Student: Which surface does this nanobody cover on its target, a DUF4240 domain-containing protein from Gemmataceae?

Target sequence: MVNDDDVRVEFDPEREIPEWFWDRIDQGGHDPVRFLEVARQMDRTALAELIRLFDELANLFVHPPFRPPFPTLDAYLEDTGYWVLSQGKDFFHRVWQDPASFWDLKRRDVSVTLAEQSFQGIPDSVWAERFPDEDVPGHRQA

Starting nanobody: QVQLVESGGGLVQAGGSLRLSCAASGSISNAYLMGWYRQAPGKQRELVAAIVKGVYLYYADSVKGRFTLSRDNAKNTVYLQMNSLKPEDTAVYYCNVFGRRAYWGQGTQVTVSS

The predicted pose of the binder on its target:
Amino acid sequence: MVNDDDVRVEFDPEREIPEWFWDRIDQGGHDPVRFLEVARQMDRTALAELIRLFDELANLFVHPPFRPPFPTLDAYLEDTGYWVLSQGKDFFHRVWQDPASFWDLKRRDVSVTLAEQSFQGIPDSVWAERFPDEDVPGHRQA
Amino acid sequence: QVQLVESGGGLVQAGGSLRLSCAASGSISNAYLMGWYRQAPGKQRELVAAIVKGVYLYYADSVKGRFTLSRDNAKNTVYLQMNSLKPEDTAVYYCNVFGRRAYWGQGTQVTVSS
Repeated sequence: MVNDDDVRVEFDPEREIPEWFWDRIDQGGHDPVRFLEVARQMDRTALAELIRLFDELANLFVHPPFRPPFPTLDAYLEDTGYWVLSQGKDFFHRVWQDPASFWDLKRRDVSVTLAEQSFQGIPDSVWAERFPDEDVPGHRQA
Repeated sequence: QVQLVESGGGLVQAGGSLRLSCAASGSISNAYLMGWYRQAPGKQRELVAAIVKGVYLYYADSVKGRFTLSRDNAKNTVYLQMNSLKPEDTAVYYCNVFGRRAYWGQGTQVTVSS
């Protein structure tokens, strides 16, 4: 059962985002080097799950209700999604509850969503280091 | 699409210094991670030093205080200044850039004699 209303009901972040994901984000402490160290300590299965889930959650920003009402690139929205998720559970919840206010804030303040404040790509780099002959989980080649 | 050219390796006595260079053929400003790995014979590859998300520095505990990572954005070049070298630093050193894809240099040998 997939329609606009059913999709919104199906994607309840409180129920669908497992607490272990937020625990990993919190261990990063808004510090990409610390998050790198967190990722380097994870076993293969846990790291693969983190990579897949992080990418899947960032992709929520490409679609309603997150997607802004103005034309923009999917890649920009995914980058923004990684940034929002990297700020933690409470911040993600505020954006989820009112995406329009977040997009208005971002348009008014160039310091919002700075790439260096995002954990994007860090688990992927650890995967590529450890398993150089394997594709990064969940990603399609660009 | 990005080629990495390493230089600066060689033979040096313990206590000596070397400076490794890694020149990139294209922009590396958006890389998630860039830096240096090393691999000694019979050992696993080890991350030595990296620039994380373009601004944060990581150093392995074994090299903290002895190695310094730096970047020249105008030349798209990353440097590793290695001071107080020890025989256990002997390895092939590889430059690496992770962005949308991973790029590796061919490696440069560093040999530290006692």

Tutor: A mostly helical patch, where the target's nonpolar Pro32, Val33, Leu36 and Ile122 lie alongside charged residues such as Glu37, Arg40, Glu116 and Glu129. Numbering is sequential along each chain, with no antibody scheme. All structures and binding outcomes here are computed, not measured.

Student: How does the nanobody mutant Tyr32Ala/Phe98Arg fare?

Tutor: The modelled interface deteriorates sharply, and no reliable pose emerges. In the starting design, CDR1's Tyr32 lies against the target's Gln120 and Gly121, and CDR3's Phe98 against its Ser125 and Ala128. Such small residues can leave room for a flat ring, so losing either ring could be costly.

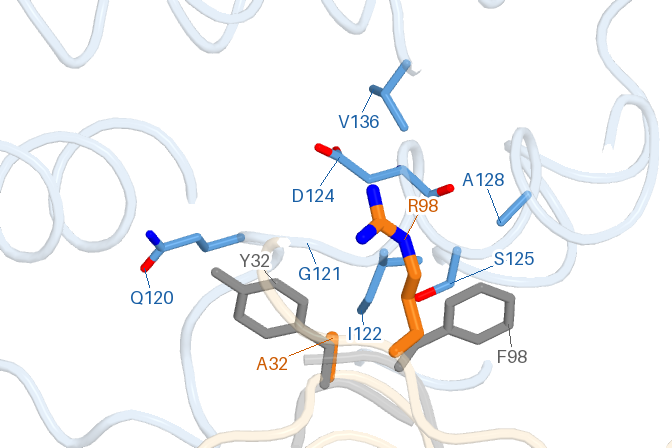
Tyr32Ala/Phe98Arg near the target's Gln120, Gly121, Ser125 and Ala128, with old side chains gray, new ones orange and target residues blue. Here and below, any dashes link polar atoms that lie close in one sampled model; the description keeps to bonds found in a majority of the models.

Student: What about Leu33Ser/Lys53Tyr?

Tutor: Predicted affinity is far lower, with no dependable placement. CDR1's Leu33 normally touches the target's Leu36 and Ser125. CDR2's Lys53 runs past the target's Pro32, Glu116, Ser118 and Ile122 and hydrogen-bonds to the backbone of its Gln120. Serine offers less nonpolar surface, and tyrosine probably cannot follow lysine's path, but the two effects are inseparable here.

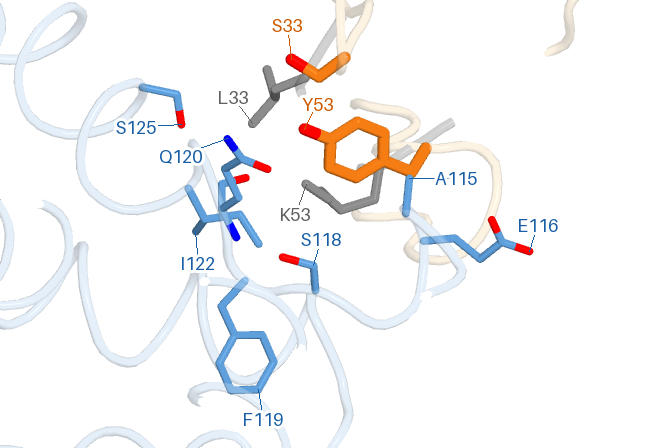
Leu33Ser/Lys53Tyr beside the target's Glu116, Gln120, Ile122 and Ser125.

Student: And Lys53Asn/Tyr56Ile?

Tutor: It underperforms in silico, and the nanobody shifts. Asn53 only grazes the target's Ser111, Val112 and Ala115. CDR2's Tyr56 covered the target's Pro32, Val33 and Glu116, bonding to that glutamate's backbone, whereas Ile56 finds no lasting partner. The nanobody gains hydrogen bonds to the target's Asp79 and Ser125 backbone, but its Tyr32 and Leu33 lose contacts, apparently a poor trade.

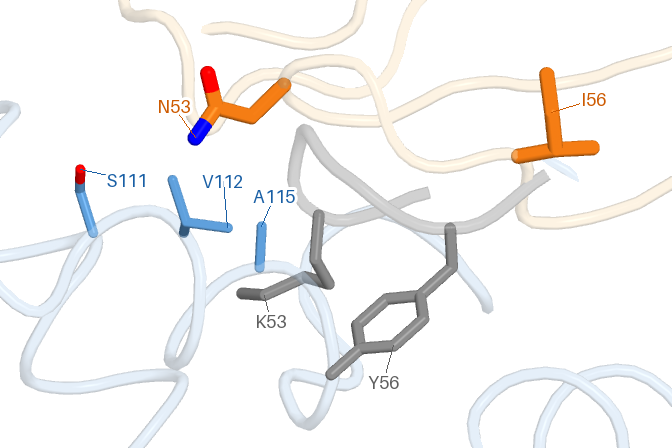
Lys53Asn/Tyr56Ile with the target's Ser111, Val112 and Ala115.

Student: What does Tyr58Phe/Phe98Arg do?

Tutor: Computed binding goes down steeply, leaving the pose uncertain. CDR2's Tyr58 rests on the target's Val33 and Leu36, and phenylalanine would keep its ring, dropping only the hydroxyl. That makes Arg98, shared with the first mutant, the likelier culprit, though it is never tested alone.

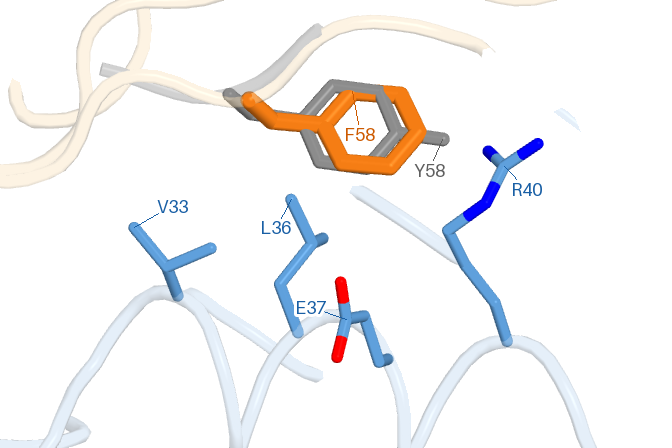
Tyr58Phe near the target's Val33, Leu36, Glu37 and Arg40.

Student: How about Val55Asn/Tyr56His?

Tutor: The modelled interface improves, so this becomes the running best. In CDR2, Asn55 keeps valine's contact with the target's Glu116 and adds a hydrogen bond to it. His56 retains the contact with the target's Pro32 and the bond to its Glu116 backbone, while giving up Val33. A smaller polar ring may suit this spot, but either edit could be responsible.

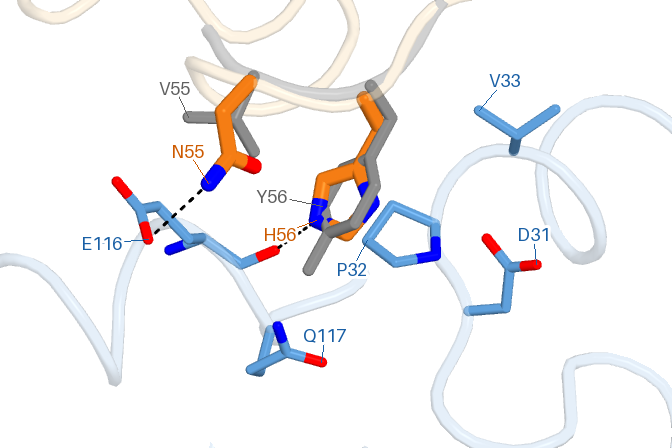
Val55Asn/Tyr56His beside the target's Pro32, Val33 and Glu116.

Student: On that background, what comes of Leu33Tyr/Phe98Tyr?

Tutor: It is predicted to destabilize the complex severely, and no convincing pose remains. The nanobody's Leu33 sat against the target's Leu36 and Ser125, and its Phe98 against Asp124, Ser125 and Ala128. Both edits add bulk near the same serine, so crowding is plausible.

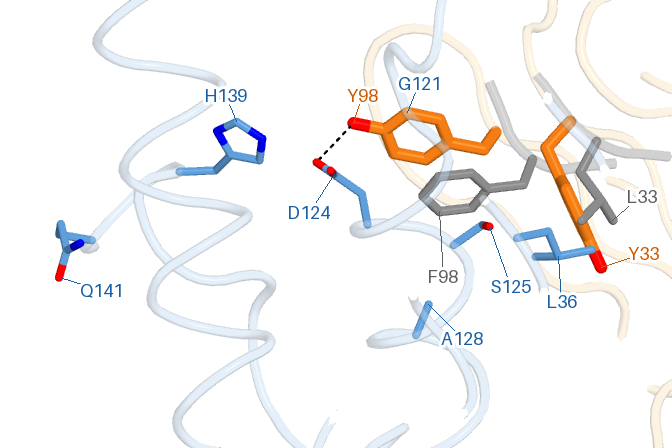
Leu33Tyr/Phe98Tyr near the target's Leu36, Asp124, Ser125 and Ala128.

Student: And Phe98Tyr/Gly99Met?

Tutor: This mutant outperforms the running best in silico and replaces it. Tyr98 covers the target's Asp124, Ser125 and Ala128 just as phenylalanine did, while CDR3's Met99, like the glycine before it, makes no consistent contact. The contacts therefore don't explain the gain. Still, Tyr98 is evidently tolerated, which casts suspicion on Tyr33 in the previous mutant.

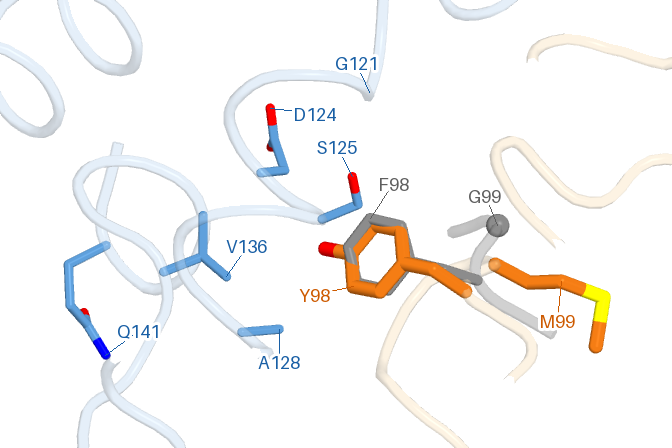
Phe98Tyr/Gly99Met with the target's Asp124, Ser125 and Ala128.

Student: What happens with Val52Ser?

Tutor: Predicted affinity is much lower, and the nanobody has no trustworthy position. CDR2's Val52 nestles among the target's Pro32, Val33 and Ile122. Serine is smaller and polar, so it likely leaves this greasy cluster underfilled. As a lone edit, it shows directly how much this position matters to the prediction.

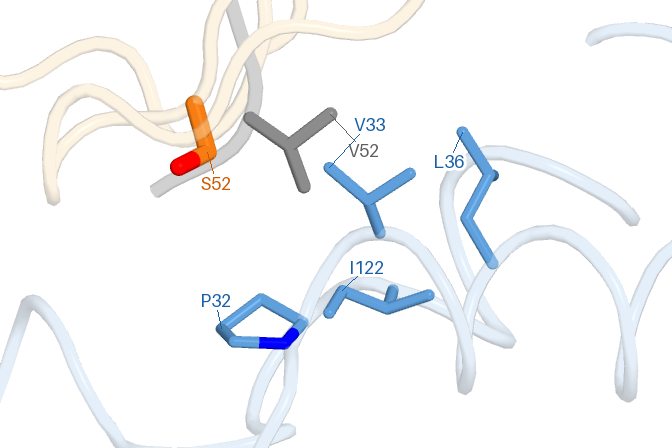
Val52Ser among the target's Pro32, Val33, Leu36 and Ile122.

Student: What of Asn55Phe/Ala102Leu?

Tutor: The modelled interface deteriorates badly, with no clear pose. The nanobody's Asn55 was hydrogen-bonded to the target's Glu116, and CDR3's Ala102 just brushed its Ala128. Valine also fits at 55 without that bond, so added bulk at either site seems a better explanation than the missing bond.

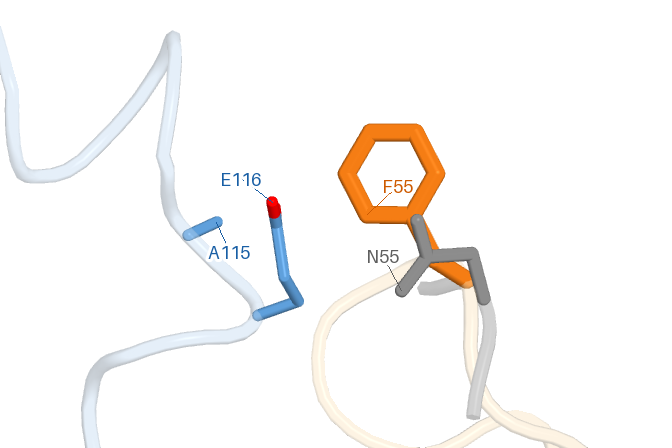
Asn55Phe beside the target's Ala115 and Glu116.

Student: How does Tyr32Ser/Lys53Trp compare?

Tutor: It underperforms heavily in silico and yields no credible pose. Ser32 lacks the ring that covered the target's Gln120 and Gly121. Trp53 puts a broad, rigid group where a slender lysine reached the target's Gln120 backbone. Either could undermine the grip on that loop.

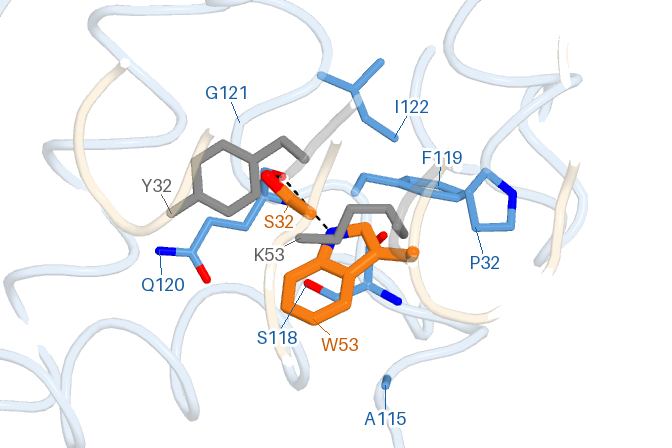
Tyr32Ser/Lys53Trp near the target's Ser118, Gln120, Gly121 and Ile122.

Student: And Tyr32Ser/Tyr98Arg?

Tutor: Computed binding goes down by a wide margin, and the placement is unresolved. As in the first mutant, two rings disappear, one from the target's Gln120 and Gly121, the other from its Asp124, Ser125 and Ala128. Arginine could in principle pair with that aspartate, but nothing here suggests any compensation.

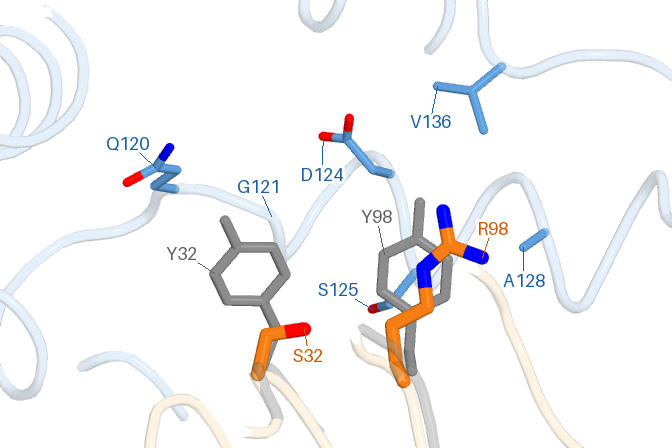
Tyr32Ser/Tyr98Arg with the target's Gln120, Gly121, Asp124 and Ala128.

Student: Where does Leu33Phe/Tyr98Val land?

Tutor: Far below the running best in predicted affinity, without a settled pose. Phe33 may be too bulky where leucine met the target's Leu36, and Val98 too short to span its Asp124, Ser125 and Ala128. Both remain hydrophobic, which suggests that shape matters too.

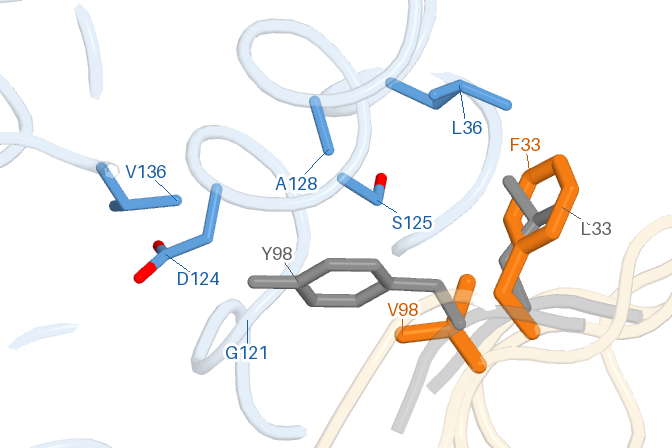
Leu33Phe/Tyr98Val near the target's Leu36, Asp124, Ser125 and Ala128.

Student: What is the result for Tyr58Arg?

Tutor: It is predicted to destabilize the complex greatly. In the running best, Tyr58 touches the target's Val33 and Glu37. Arg58 keeps the Val33 contact and forms a salt bridge with Glu37, but also comes close to the target's positive Arg40. That repulsion and the loss of the ring probably outweigh the new charge pair.

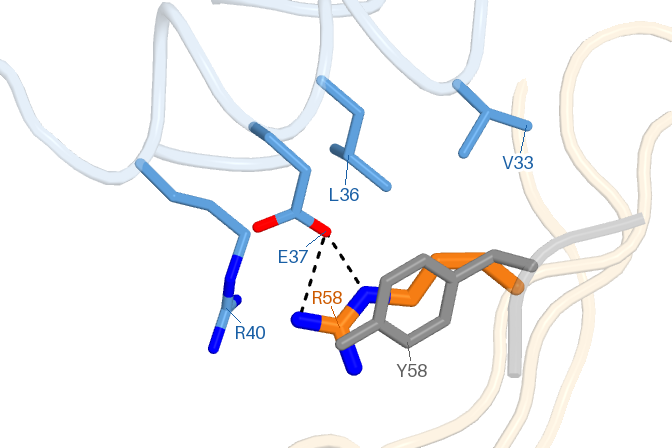
Tyr58Arg beside the target's Val33, Glu37 and Arg40.

Student: What about Asn55Val?

Tutor: Computed binding goes up, making this the running best. The restored valine touches the target's Glu116 without asparagine's hydrogen bond. Perhaps that bond barely repays the cost of shedding water. This also suggests that His56 drove the earlier gain from Val55Asn/Tyr56His.

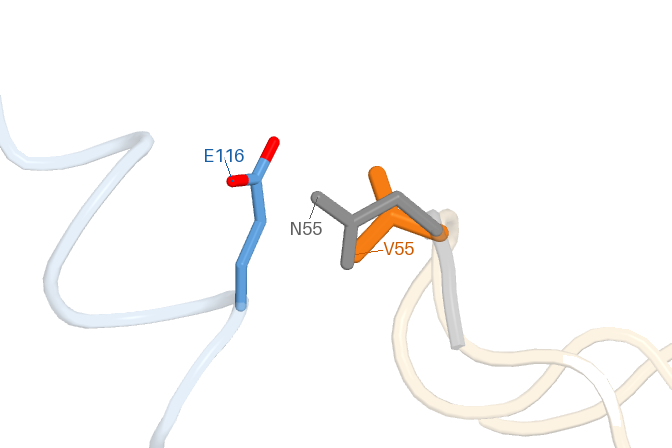
Asn55Val next to the target's Glu116.

Student: How does Val52Tyr/Lys53Gln turn out?

Tutor: The modelled interface deteriorates drastically, and no firm pose is found. Tyrosine probably overfills the space valine occupied between the target's Pro32, Val33 and Ile122. Gln53 is shorter than lysine and uncharged, so it may miss the target's Gln120 backbone. Their shares of the damage are unknown.

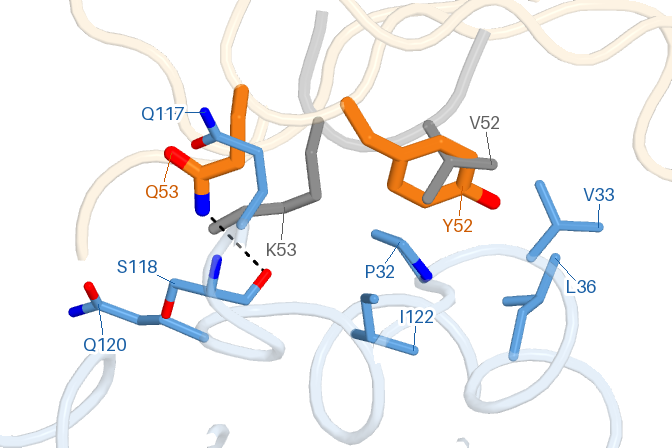
Val52Tyr/Lys53Gln near the target's Pro32, Val33, Gln120 and Ile122.

Student: And Val52Phe/Val55His?

Tutor: Predicted affinity is dramatically lower, with the pose in doubt. Phe52 again pushes a ring toward the target's Pro32, Val33 and Ile122, while His55 enlarges the residue against its Glu116. Together with the serine and tyrosine results, this suggests that position 52 needs both valine's size and its nonpolar character.

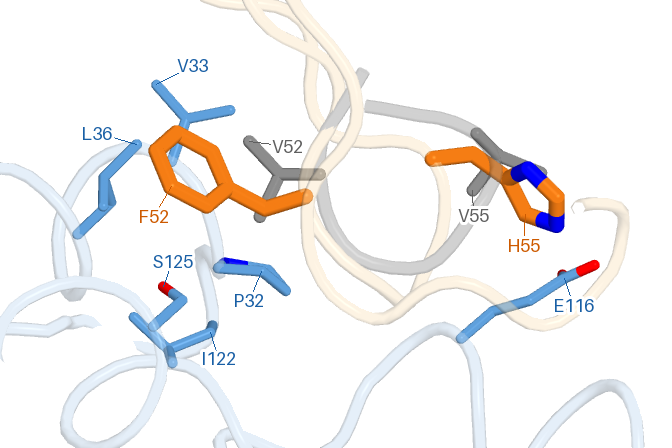
Val52Phe/Val55His with the target's Pro32, Val33, Glu116 and Ile122.

Student: Which design is best overall?

Tutor: The one carrying Tyr56His/Phe98Tyr/Gly99Met, which far outperforms the start in silico and has a confidently modelled interface.

Final nanobody: QVQLVESGGGLVQAGGSLRLSCAASGSISNAYLMGWYRQAPGKQRELVAAIVKGVHLYYADSVKGRFTLSRDNAKNTVYLQMNSLKPEDTAVYYCNVYMRRAYWGQGTQVTVSS

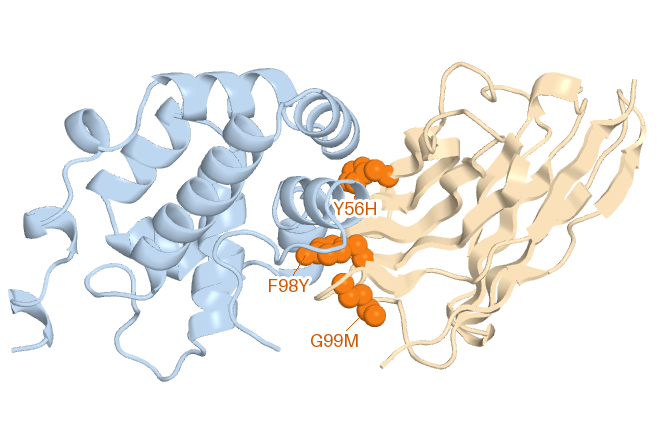
The final complex, with the target pale blue, the nanobody pale orange and side chains that differ from the start as orange spheres.

Student: So what does this target want from a binder?

Tutor: The predictions favor a CDR2 with compact, nonpolar Val52 in the target's Pro32, Val33 and Ile122 cluster, and long Lys53 reaching its Gln120 backbone. They also favor Val55 against the target's Glu116, His56 bonding to that residue's backbone, and a ring at 58 over the target's Val33 and Leu36.

Outside CDR2, the best model has Tyr32 on the target's Gln120 and Gly121, Leu33 on its Leu36, and Tyr98 across its Asp124, Ser125 and Ala128, with Met99 alongside in an unclear role. The unedited framework adds a salt bridge from Arg45 to the target's Glu129.

The clearest things to avoid are a small polar residue at nanobody position 52 and arginine at 58. Paired edits also argue, less firmly, against rings at 33, 52 and 55, replacing Lys53, and removing the rings at 32 and 98. In these predictions, a snug fit appears to count for more than an extra hydrogen bond or salt bridge.